The target is a phosphopantetheine-binding protein from Flavobacterium psychroterrae, possibly a single domain of it. The site lies along a helix near its C-terminus and the loop that follows, with a few residues from earlier in the chain. The binder is an antibody Fv.

Target sequence: QYVAPVTDLEIELVKIWQEVLGVETIGITDNFFELGGHSLSATVVINKIMKSLNIEISLRDFLFKNDIRGIAEVISEREWLTTEVSFKNEIII

Starting design: VH: QVQLQQPGAELVKPGASVKLSCKASGYTSTLNPFNWVKQRPGQGLEWIGNIGLLSGIAHYNEKFKNKATLTVDTSSSTAYMQLSSLTSDDSAVYYCANFTQISAYWGQGTLVTVSA VL: DIVMTQAAPSVPVTPGESVSISCRSSKSLLDSDGNTYLYWFLQRPGQSPQLLIYRVSNRASGVPDRFSGSGSGTAFTLRISRVEAEDVGVYYCLQRLKYSSTFGAGTKLELK

Structure prediction before any mutation:
């Protein structure tokens, strides 16, 4: 069942998945592996997320969550758990 | 240092909606979430909800779920709160704040006045 | 929903005295990560609130040593030793557990 991206993050994640998987229509609850993804392509997605958004997502979290909504939830938890990092650093997890 | 800029005041009519803004500057991290807090004149602080600047995921106080809608514009580091179906009970100062586990930075607040 | 109770709406104090402000939660604020998510804020007249204490007992940056917090589970105390005129305002406790927050009603510190 298709769920469209709404947030800026969701839209960017859809673009990244489209680039990596070659799939034109991606909903935020679509399973990465059912769309043809695998561990190697997951690693490519994770690297693109780091490059584009400066957020490190572990392969473990990616494989466990397996859809864009789940990845957004991982990021939301980090926002909730964040501390005031040094003003010189972007992200320390 | 984080600075949160809010407009000083909004005058609105009953039944209308208003969209309040909160622009962050001086950020070194996109992970700092935005919180919205209501304070009626002479009253205490009420937490409305929060939203992640990067995730766009909002969490709401049950009392405000049908009153407030939180959104963000990630590229401009700006959070928004829309208040709908305004009544005189909505007249208050509305603060935005960045709460982390060890810090909090507050805007100066926007005074919303709902009057006929 | 977690209810935060500050039983005293105001506390009068003479400069130089010490005072304690109490806060109780309707459920434990201890999370599975071992941290207790209880915070204290001060709102001085005409100002935005400011953080004093995070996670029960840790002073926020720039907060003087005369402010200290204690407690566990559902009962918490903010202690202010040697109160100064600048300490006047309303003190709020806040819970920040599991993606939500709740303020207590506040306790106003007034100079006698």
């Amino acid at each position: 069942q298709y769920v469209a991206p709404v947030t800026d993050l969701e839209i960017e994640l859809v673009k990244i998945w489209q680039e990596v998987l070659g799939v034109e229509t991606i909903g935020i609850t679509d399973n990465f592996f059912e769309l043809g993804g695998h561990s190697l392509s997951a690693t490519v997605v994770i690297n693109k997320i780091m490059k584009s958004l400066n957020i490190e997502i572990s392969l473990r979290d990616f494989l466990f969550k397996n859809d864009i909504r789940g990845i957004a939830e991982v990021i939301s938890e980090r926002e909730w758990l964040t501390t005031e990092v040094s003003f010189k650093n972007e992200i320390i997890i | 240092q984080v600075q949160l800029q809010q407009p000083g005041a909004e005058l609105v009519k009953p039944g209308a909606s208003v969209k309040l803004s909160c622009k962050a500057s001086g950020y070194t991290s996109t992970l700092n979430p935005f919180n919205w807090v209501k304070q009626r004149p002479g009253q205490g602080l009420e937490w409305i909800g929060n939203i992640g600047l990067l995730s766009g995921i909002a969490h709401y106080n049950e009392k405000f779920k049908n009153k407030a809608t939180l959104t963000v514009d990630t590229s401009s580091s700006t959070a928004y709160m829309q208040l709908s179906s305004l009544t005189s009970d909505d007249s208050a100062v509305y603060y935005c704040a960045n709460f982390t586990q060890i810090s909090a930075y507050w805007g100066q607040g926007t005074l919303v006045t709902v009057s006929a | 929903d977690i209810v935060m109770t500050q039983a005293a709406p105001s506390v009068p104090v003479t400069p130089g005295e010490s005072v304690s402000i109490s806060c109780r939660s309707s459920k434990s604020l201890l999370d599975s990560d071992g941290n207790t998510y209880l915070y204290w804020f001060l709102q001085r007249p005409g100002q935005s609130p400011q953080l004093l204490i995070y996670r029960v007992s840790n002073r926020a940056s720039g907060v003087p040593d005369r402010f200290s917090g204690s407690g566990s589970g559902t009962a918490f105390t903010l202690r202010i030793s040697r109160v100064e005129a600048e300490d006047v305002g309303v003190y709020y406790c806040l819970q920040r557990l599991k993606y939500s927050s709740t303020f207590g009603a506040g306790t106003k510190l007034e100079l006698k």

Numbering is sequential along each chain rather than by an antibody scheme. Binder residues are marked heavy or light, and unmarked residues belong to the target. All structures and outcomes here are computed, and none is measured.

At the start, heavy CDR-H2 lies along the helix from A72 to E79, light CDR-L3 meets E77 and W80, and heavy CDR-H3 follows L81 to T83. Each round applies one or more swaps to the best design so far and is compared with it.

In the first round, heavy L53R + S55R + I57V greatly impairs predicted binding, and no reliable bound structure emerges. In the parent CDR-H2, heavy L53 and S55 hydrogen-bond to E79 through their backbones, heavy S55 adds a side-chain bond, and heavy I57 rests against A72, E73 and S76. Arginine complements glutamate in charge, but may be too long for this close fit.

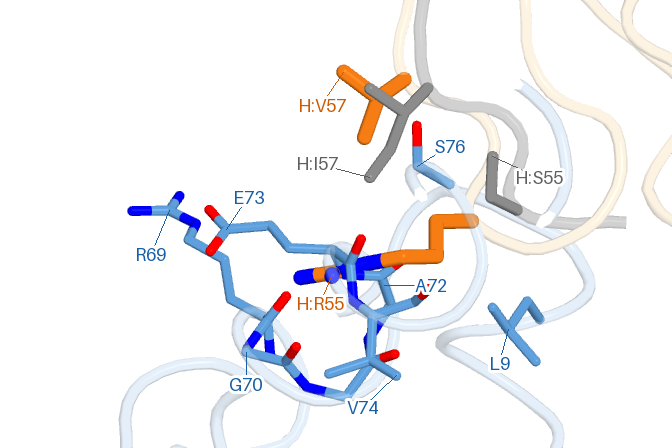
Heavy S55R and I57V overlaid on the earlier complex near A72, E73 and S76, with old side chains gray, new ones orange and target residues blue. Dashes in these pictures mark polar contacts in a single prediction; the discussion ignores those that don't recur across predictions.

Within the binder, the light R96T swap sharply decreases predicted affinity. This CDR-L3 arginine lies against W80 and hydrogen-bonds to its backbone, whereas the variant finds no dependable placement. Threonine is probably too short for either role, and because the swap is made alone, the loss can be assigned to this position.

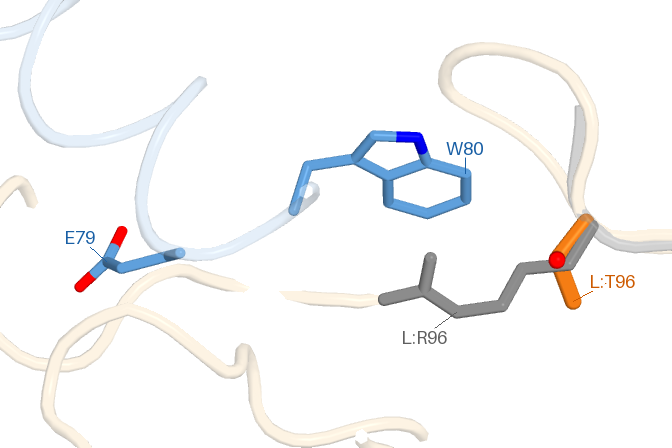
Light R96T overlaid on the earlier complex beside E79 and W80.

With heavy P33R + G52N + light Y99L in place, the binder is predicted to fall far below the best design so far. Heavy P33 originally sits against E79, heavy G52 grazes it, and light Y99 contacts E77 and W80. The new interface is too uncertain to read, though crowding near E79 and loss of the aromatic ring are both plausible causes.

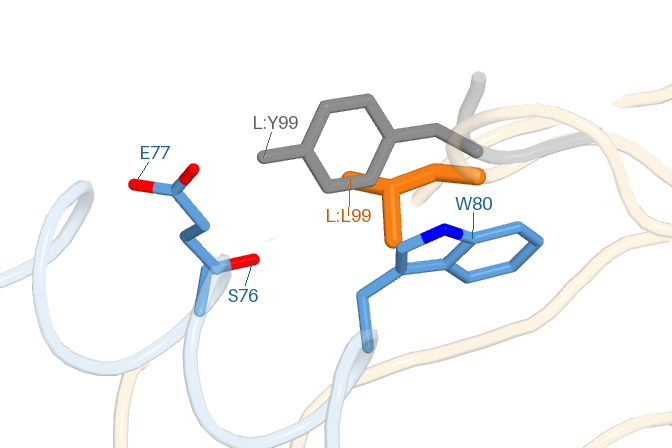
Light Y99L overlaid on the earlier complex near S76, E77 and W80.

The heavy T28A + N50M + G52Q variant's predicted affinity drops steeply, leaving no trustworthy complex. The original residues make only glancing contacts: heavy T28 with S86, F87 and N89, heavy N50 with W80, and heavy G52 with E79. Such contacts explain little, but a side chain in place of glycine could disturb CDR-H2.

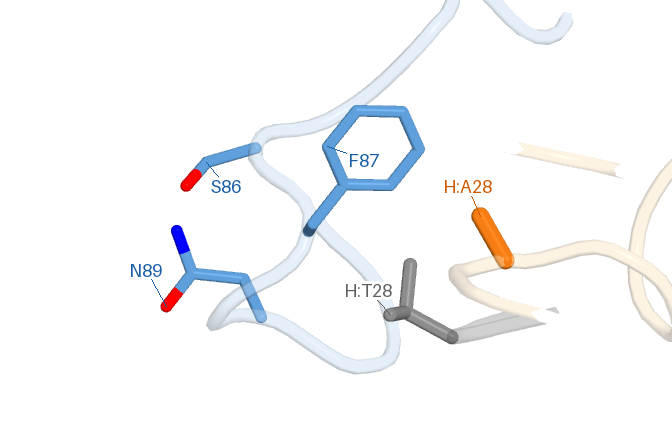
Heavy T28A overlaid on the earlier complex near S86, F87 and N89.

With light Y99H, the modelled complex seems more tightly bound, and this variant becomes the best design so far. Tyrosine lies against both E77 and W80, while histidine keeps the W80 contact and forms a hydrogen bond to E77. The smaller ring appears to suit a spot between a carboxylate and an indole, offering a donor that the leucine tried earlier lacks.

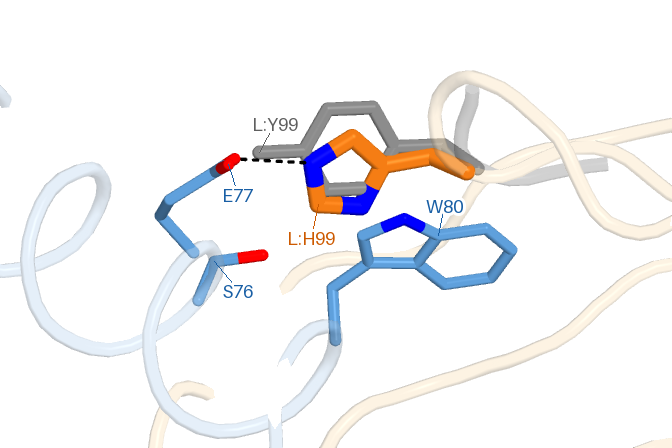
Light Y99H with S76, E77 and W80.

Heavy S55R + light L97Y strongly weakens predicted binding, and the binder has no well-defined position on the target. Heavy S55 fits against I75 and S76 while bonding to E79, whereas light L97 only brushes W80. Losing the compact serine is the likelier cause, although the tyrosine may contribute.

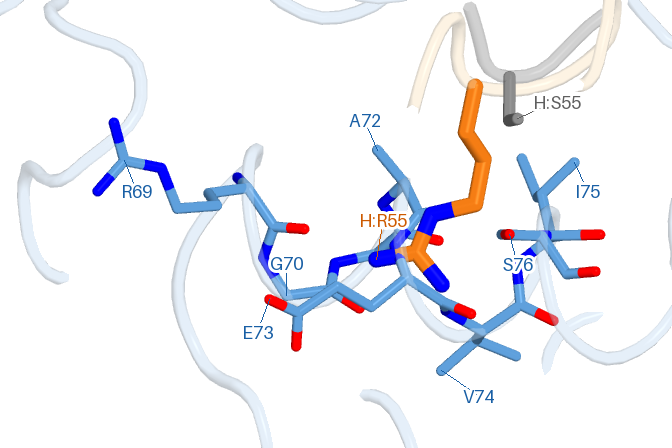
Heavy S55R overlaid on the earlier complex along the helix from A72 to S76.

The next round, heavy Y27S + N50M, severely impairs computed binding. In the parent, heavy Y27 of CDR-H1 skims S86 and K88 to E90, and heavy N50 skims W80. The variant yields no credible complex, which these faint contacts do not explain; either residue may help hold the binder's loops in shape.

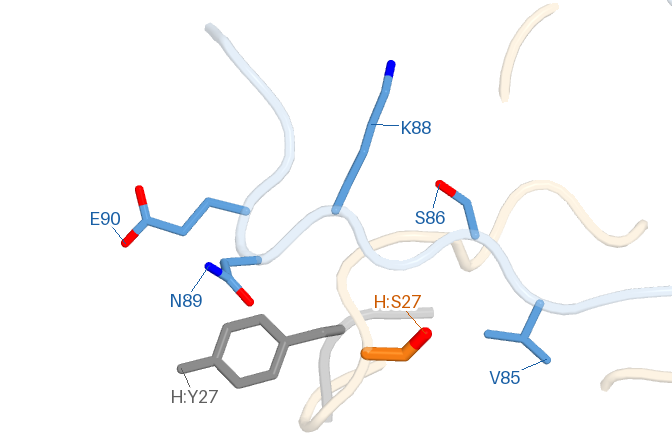
Heavy Y27S overlaid on the earlier complex near S86, K88, N89 and E90.

Together, heavy L31Y + G52K + L54Y greatly decrease the binder's predicted affinity, and its placement becomes uncertain. All three original residues lie near E79, and heavy L54 also settles against the hydrophobic I55 and I75. Two aromatic rings and a lysine may overfill a space suited to leucines and glycine.

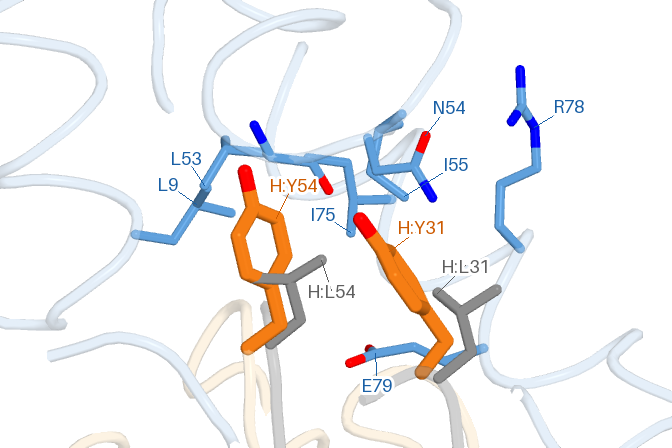
Heavy L31Y and L54Y overlaid on the earlier complex near I55, I75, R78 and E79.

With heavy S55F + light L97V in place, the binder is expected to underperform the best design so far by a wide margin. No reliable new contacts can be read. Phenylalanine cannot reproduce the serine's side-chain bond to E79 and adds bulk against the helix, while the effect of shortening light L97 beside W80 remains unresolved.

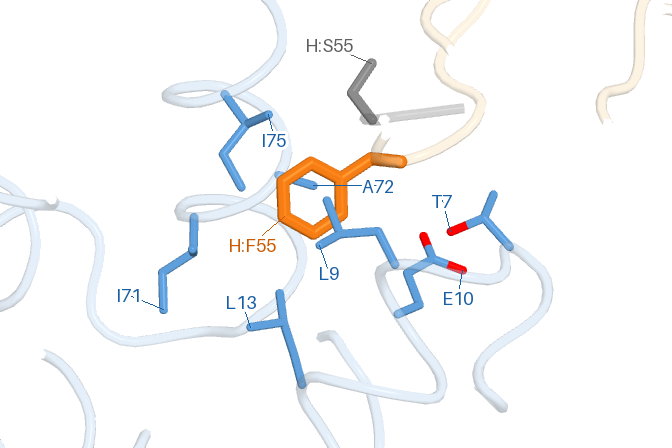
Heavy S55F overlaid on the earlier complex near L9, I71, A72 and I75.

The heavy Q101F + light K98Y variant's computed affinity is far lower, with no settled binding mode. Heavy Q101 in CDR-H3 contacts L81 and T83, bonds through its side chain to the L81 backbone, and pairs backbone to backbone with T82. Phenylalanine lacks the amide for the L81 bond, which probably matters more than the marginal contact of light K98 with W80.

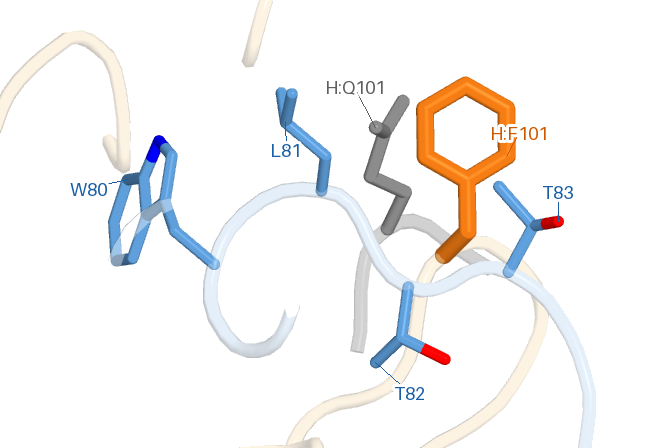
Heavy Q101F overlaid on the earlier complex beside W80, L81, T82 and T83.

With light K98P, the predicted complex seems more loosely bound, and the swap is not kept. Proline sits against W80 more fully than lysine does, light Y37 also reaches that tryptophan, and the light L97 backbone gains a hydrogen bond to it. These added contacts do not account for the decline; proline may strain CDR-L3.

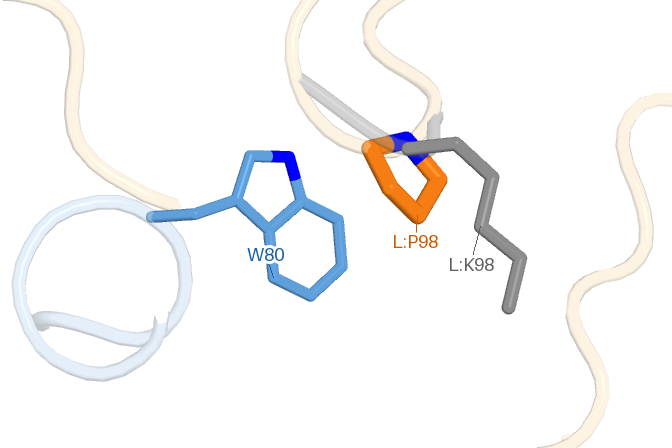
Light K98P beside W80.

Heavy S29Y + N50I + S55K weakens modelled binding substantially, leaving no dependable interface. Heavy S29 and N50 start on the fringes of E84 and W80, respectively, while heavy S55 bonds to E79. Lysine, like arginine, may be too long to replace that serine despite its favorable charge, but the three swaps cannot be separated.

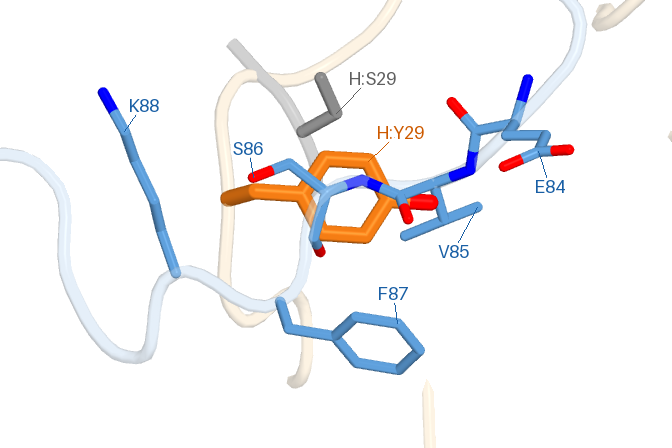
Heavy S29Y overlaid on the earlier complex near the loop from E84 to K88.

The pair heavy T30D + L54A heavily impairs predicted binding, and no clear bound arrangement forms. Heavy T30 lies at the edge of E79, where aspartate could introduce charge repulsion. Alanine at heavy 54 would also remove most of the hydrophobic surface that meets I55 and I75.

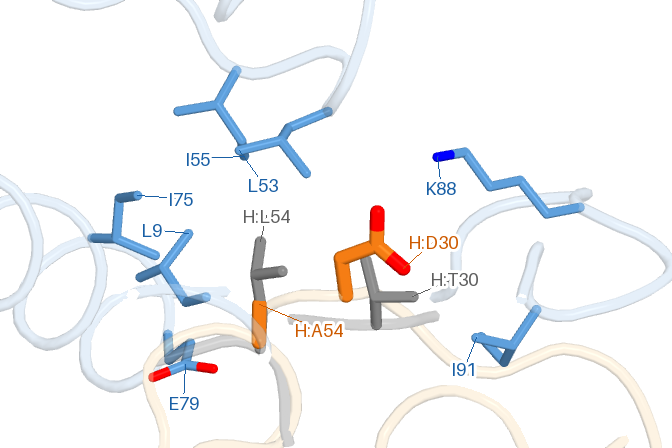
Heavy L54A and T30D overlaid on the earlier complex near I55, I75, E79 and K88.

Introducing heavy Y27K + S55R lowers the binder's expected affinity by a large amount. The tyrosine's slight contacts around S86 to E90 and the serine's bonds to E79 have no reliable counterparts in the variant. Arginine at heavy 55 fares poorly with each set of companion swaps, which implicates it without isolating it.

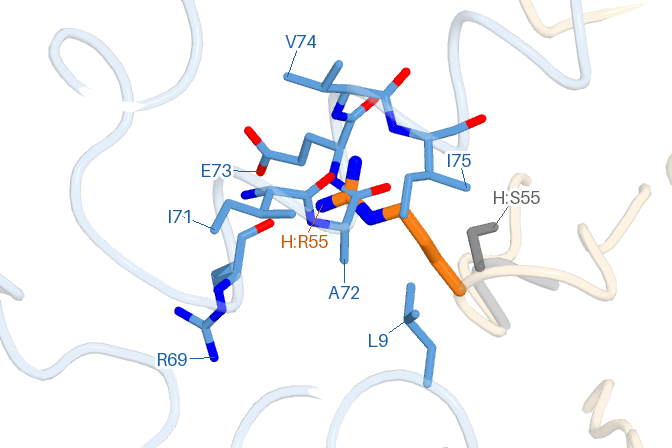
Heavy S55R overlaid on the earlier complex near A72, E73 and I75.

With heavy P33S + L54I in place, the binder is predicted to outperform the best design so far, and both swaps are carried forward. Serine gives up the proline's contact with E79, while isoleucine retains the contacts with I55 and I75 and the backbone bond to E79. Elsewhere, heavy N50 closes on W80, heavy N98 bonds to S86, and heavy T100 bonds to the E84 backbone. A subtle reseating of the loops may underlie the gain, but neither swap can be credited alone.

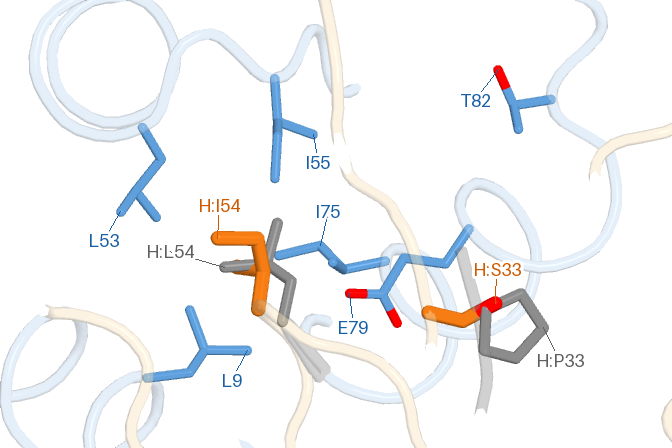
Heavy L54I and P33S with I55, I75, E79 and T82.

The heavy I54W + light K98G variant's predicted affinity falls sharply, and the binder shifts on the target. Tryptophan keeps the backbone bond to E79 but leaves I55 and I75 for target L53, while glycine loses touch with W80. Heavy N32 and S33 gain bonds to T82 and E79, respectively, but heavy S55 loses I75, and heavy I57 loses A72 and E73. The large indole plausibly levers CDR-H2 away from the helix.

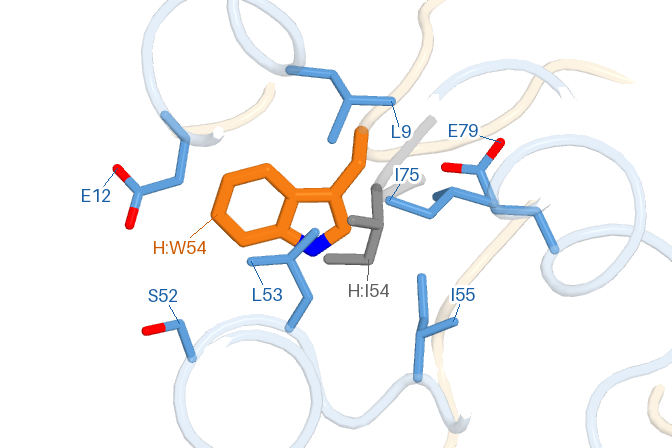
Heavy I54W with target L9, L53, I55, I75 and E79.

With heavy T30K + F34I + G56S, the computed complex seems more tightly bound, and all three swaps are kept. Heavy T30, by this stage bonded to E84 and S86, becomes a lysine with no stable target contact, and heavy 34 makes none before or after. The new heavy S56 reaches T7. Heavy T28 now bonds to E84, heavy L31 gains contact with E79, and heavy S55 loses I75. In the framework, heavy T74 bonds to D8 through its side chain instead of its backbone, and heavy D73 no longer sits close to that like charge. Relief of this repulsion may help, though no single swap is isolated.

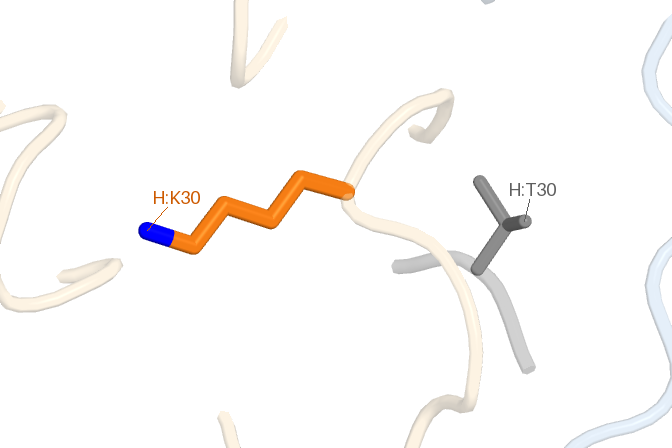
Heavy T30K, with the old binder overlaid on the new complex and no target residue near enough to be drawn.

Heavy T28A + S55D + T100K greatly weakens predicted binding, and no convincing complex remains. Alanine cannot keep the heavy T28 bond to E84, aspartate sets a negative charge beside E79, and lysine replaces a compact threonine resting on T82. Any of these could be responsible.

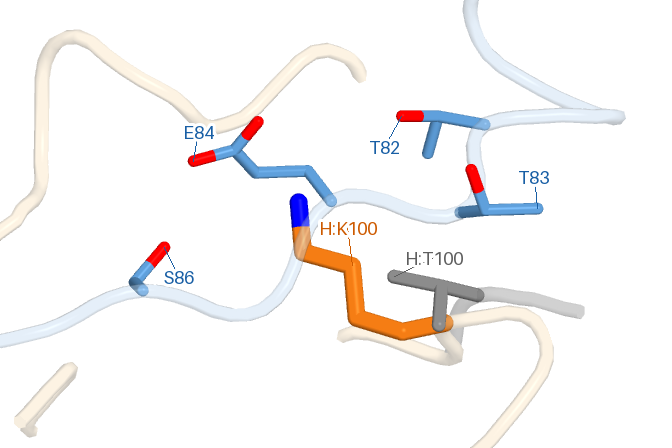
Heavy T100K overlaid on the earlier complex near T82, T83, E84 and S86.

The best design overall carries heavy T30K + P33S + F34I + L54I + G56S + light Y99H. It is predicted to bind far better than the start, and its modelled interface is well defined.

Final design: VH: QVQLQQPGAELVKPGASVKLSCKASGYTSKLNSINWVKQRPGQGLEWIGNIGLISSIAHYNEKFKNKATLTVDTSSSTAYMQLSSLTSDDSAVYYCANFTQISAYWGQGTLVTVSA VL: DIVMTQAAPSVPVTPGESVSISCRSSKSLLDSDGNTYLYWFLQRPGQSPQLLIYRVSNRASGVPDRFSGSGSGTAFTLRISRVEAEDVGVYYCLQRLKHSSTFGAGTKLELK

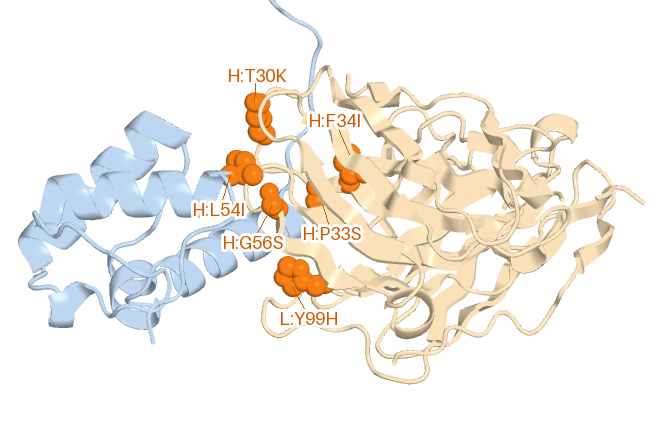
The whole final complex, with the target pale blue, the binder pale orange and the side chains that differ from the start as orange spheres.

The predictions favor a binder that surrounds E79 and W80 with closely fitted side chains. E79 takes backbone hydrogen bonds from heavy L53, I54 and S55, plus a bond from the small hydroxyl side chain of heavy S55. Heavy 54 suits a medium aliphatic residue against L9, I55 and I75, with heavy L31 nearby and heavy I57 covering A72, E73 and S76. At W80, the models favor the long arginine at light 96 and a histidine at light 99 that also bonds to E77; both preferences rest on single swaps. Further along, the amide of heavy Q101 bonds to the L81 backbone, heavy T100 and I102 cover T82, T83 and V85, and the hydroxyl of heavy T28 meets E84.

The predictions disfavor threonine at light 96 and proline at light 98. They also argue against bulky or charged residues at heavy 55, aromatics or alanine at heavy 54, and replacement of heavy G52, N50 or Q101, although those swaps appear only in combination with others. Neither an opposite charge nor extra contacts is enough to ensure tighter predicted binding on this acidic surface, where shape and hydrogen-bond geometry appear to matter more.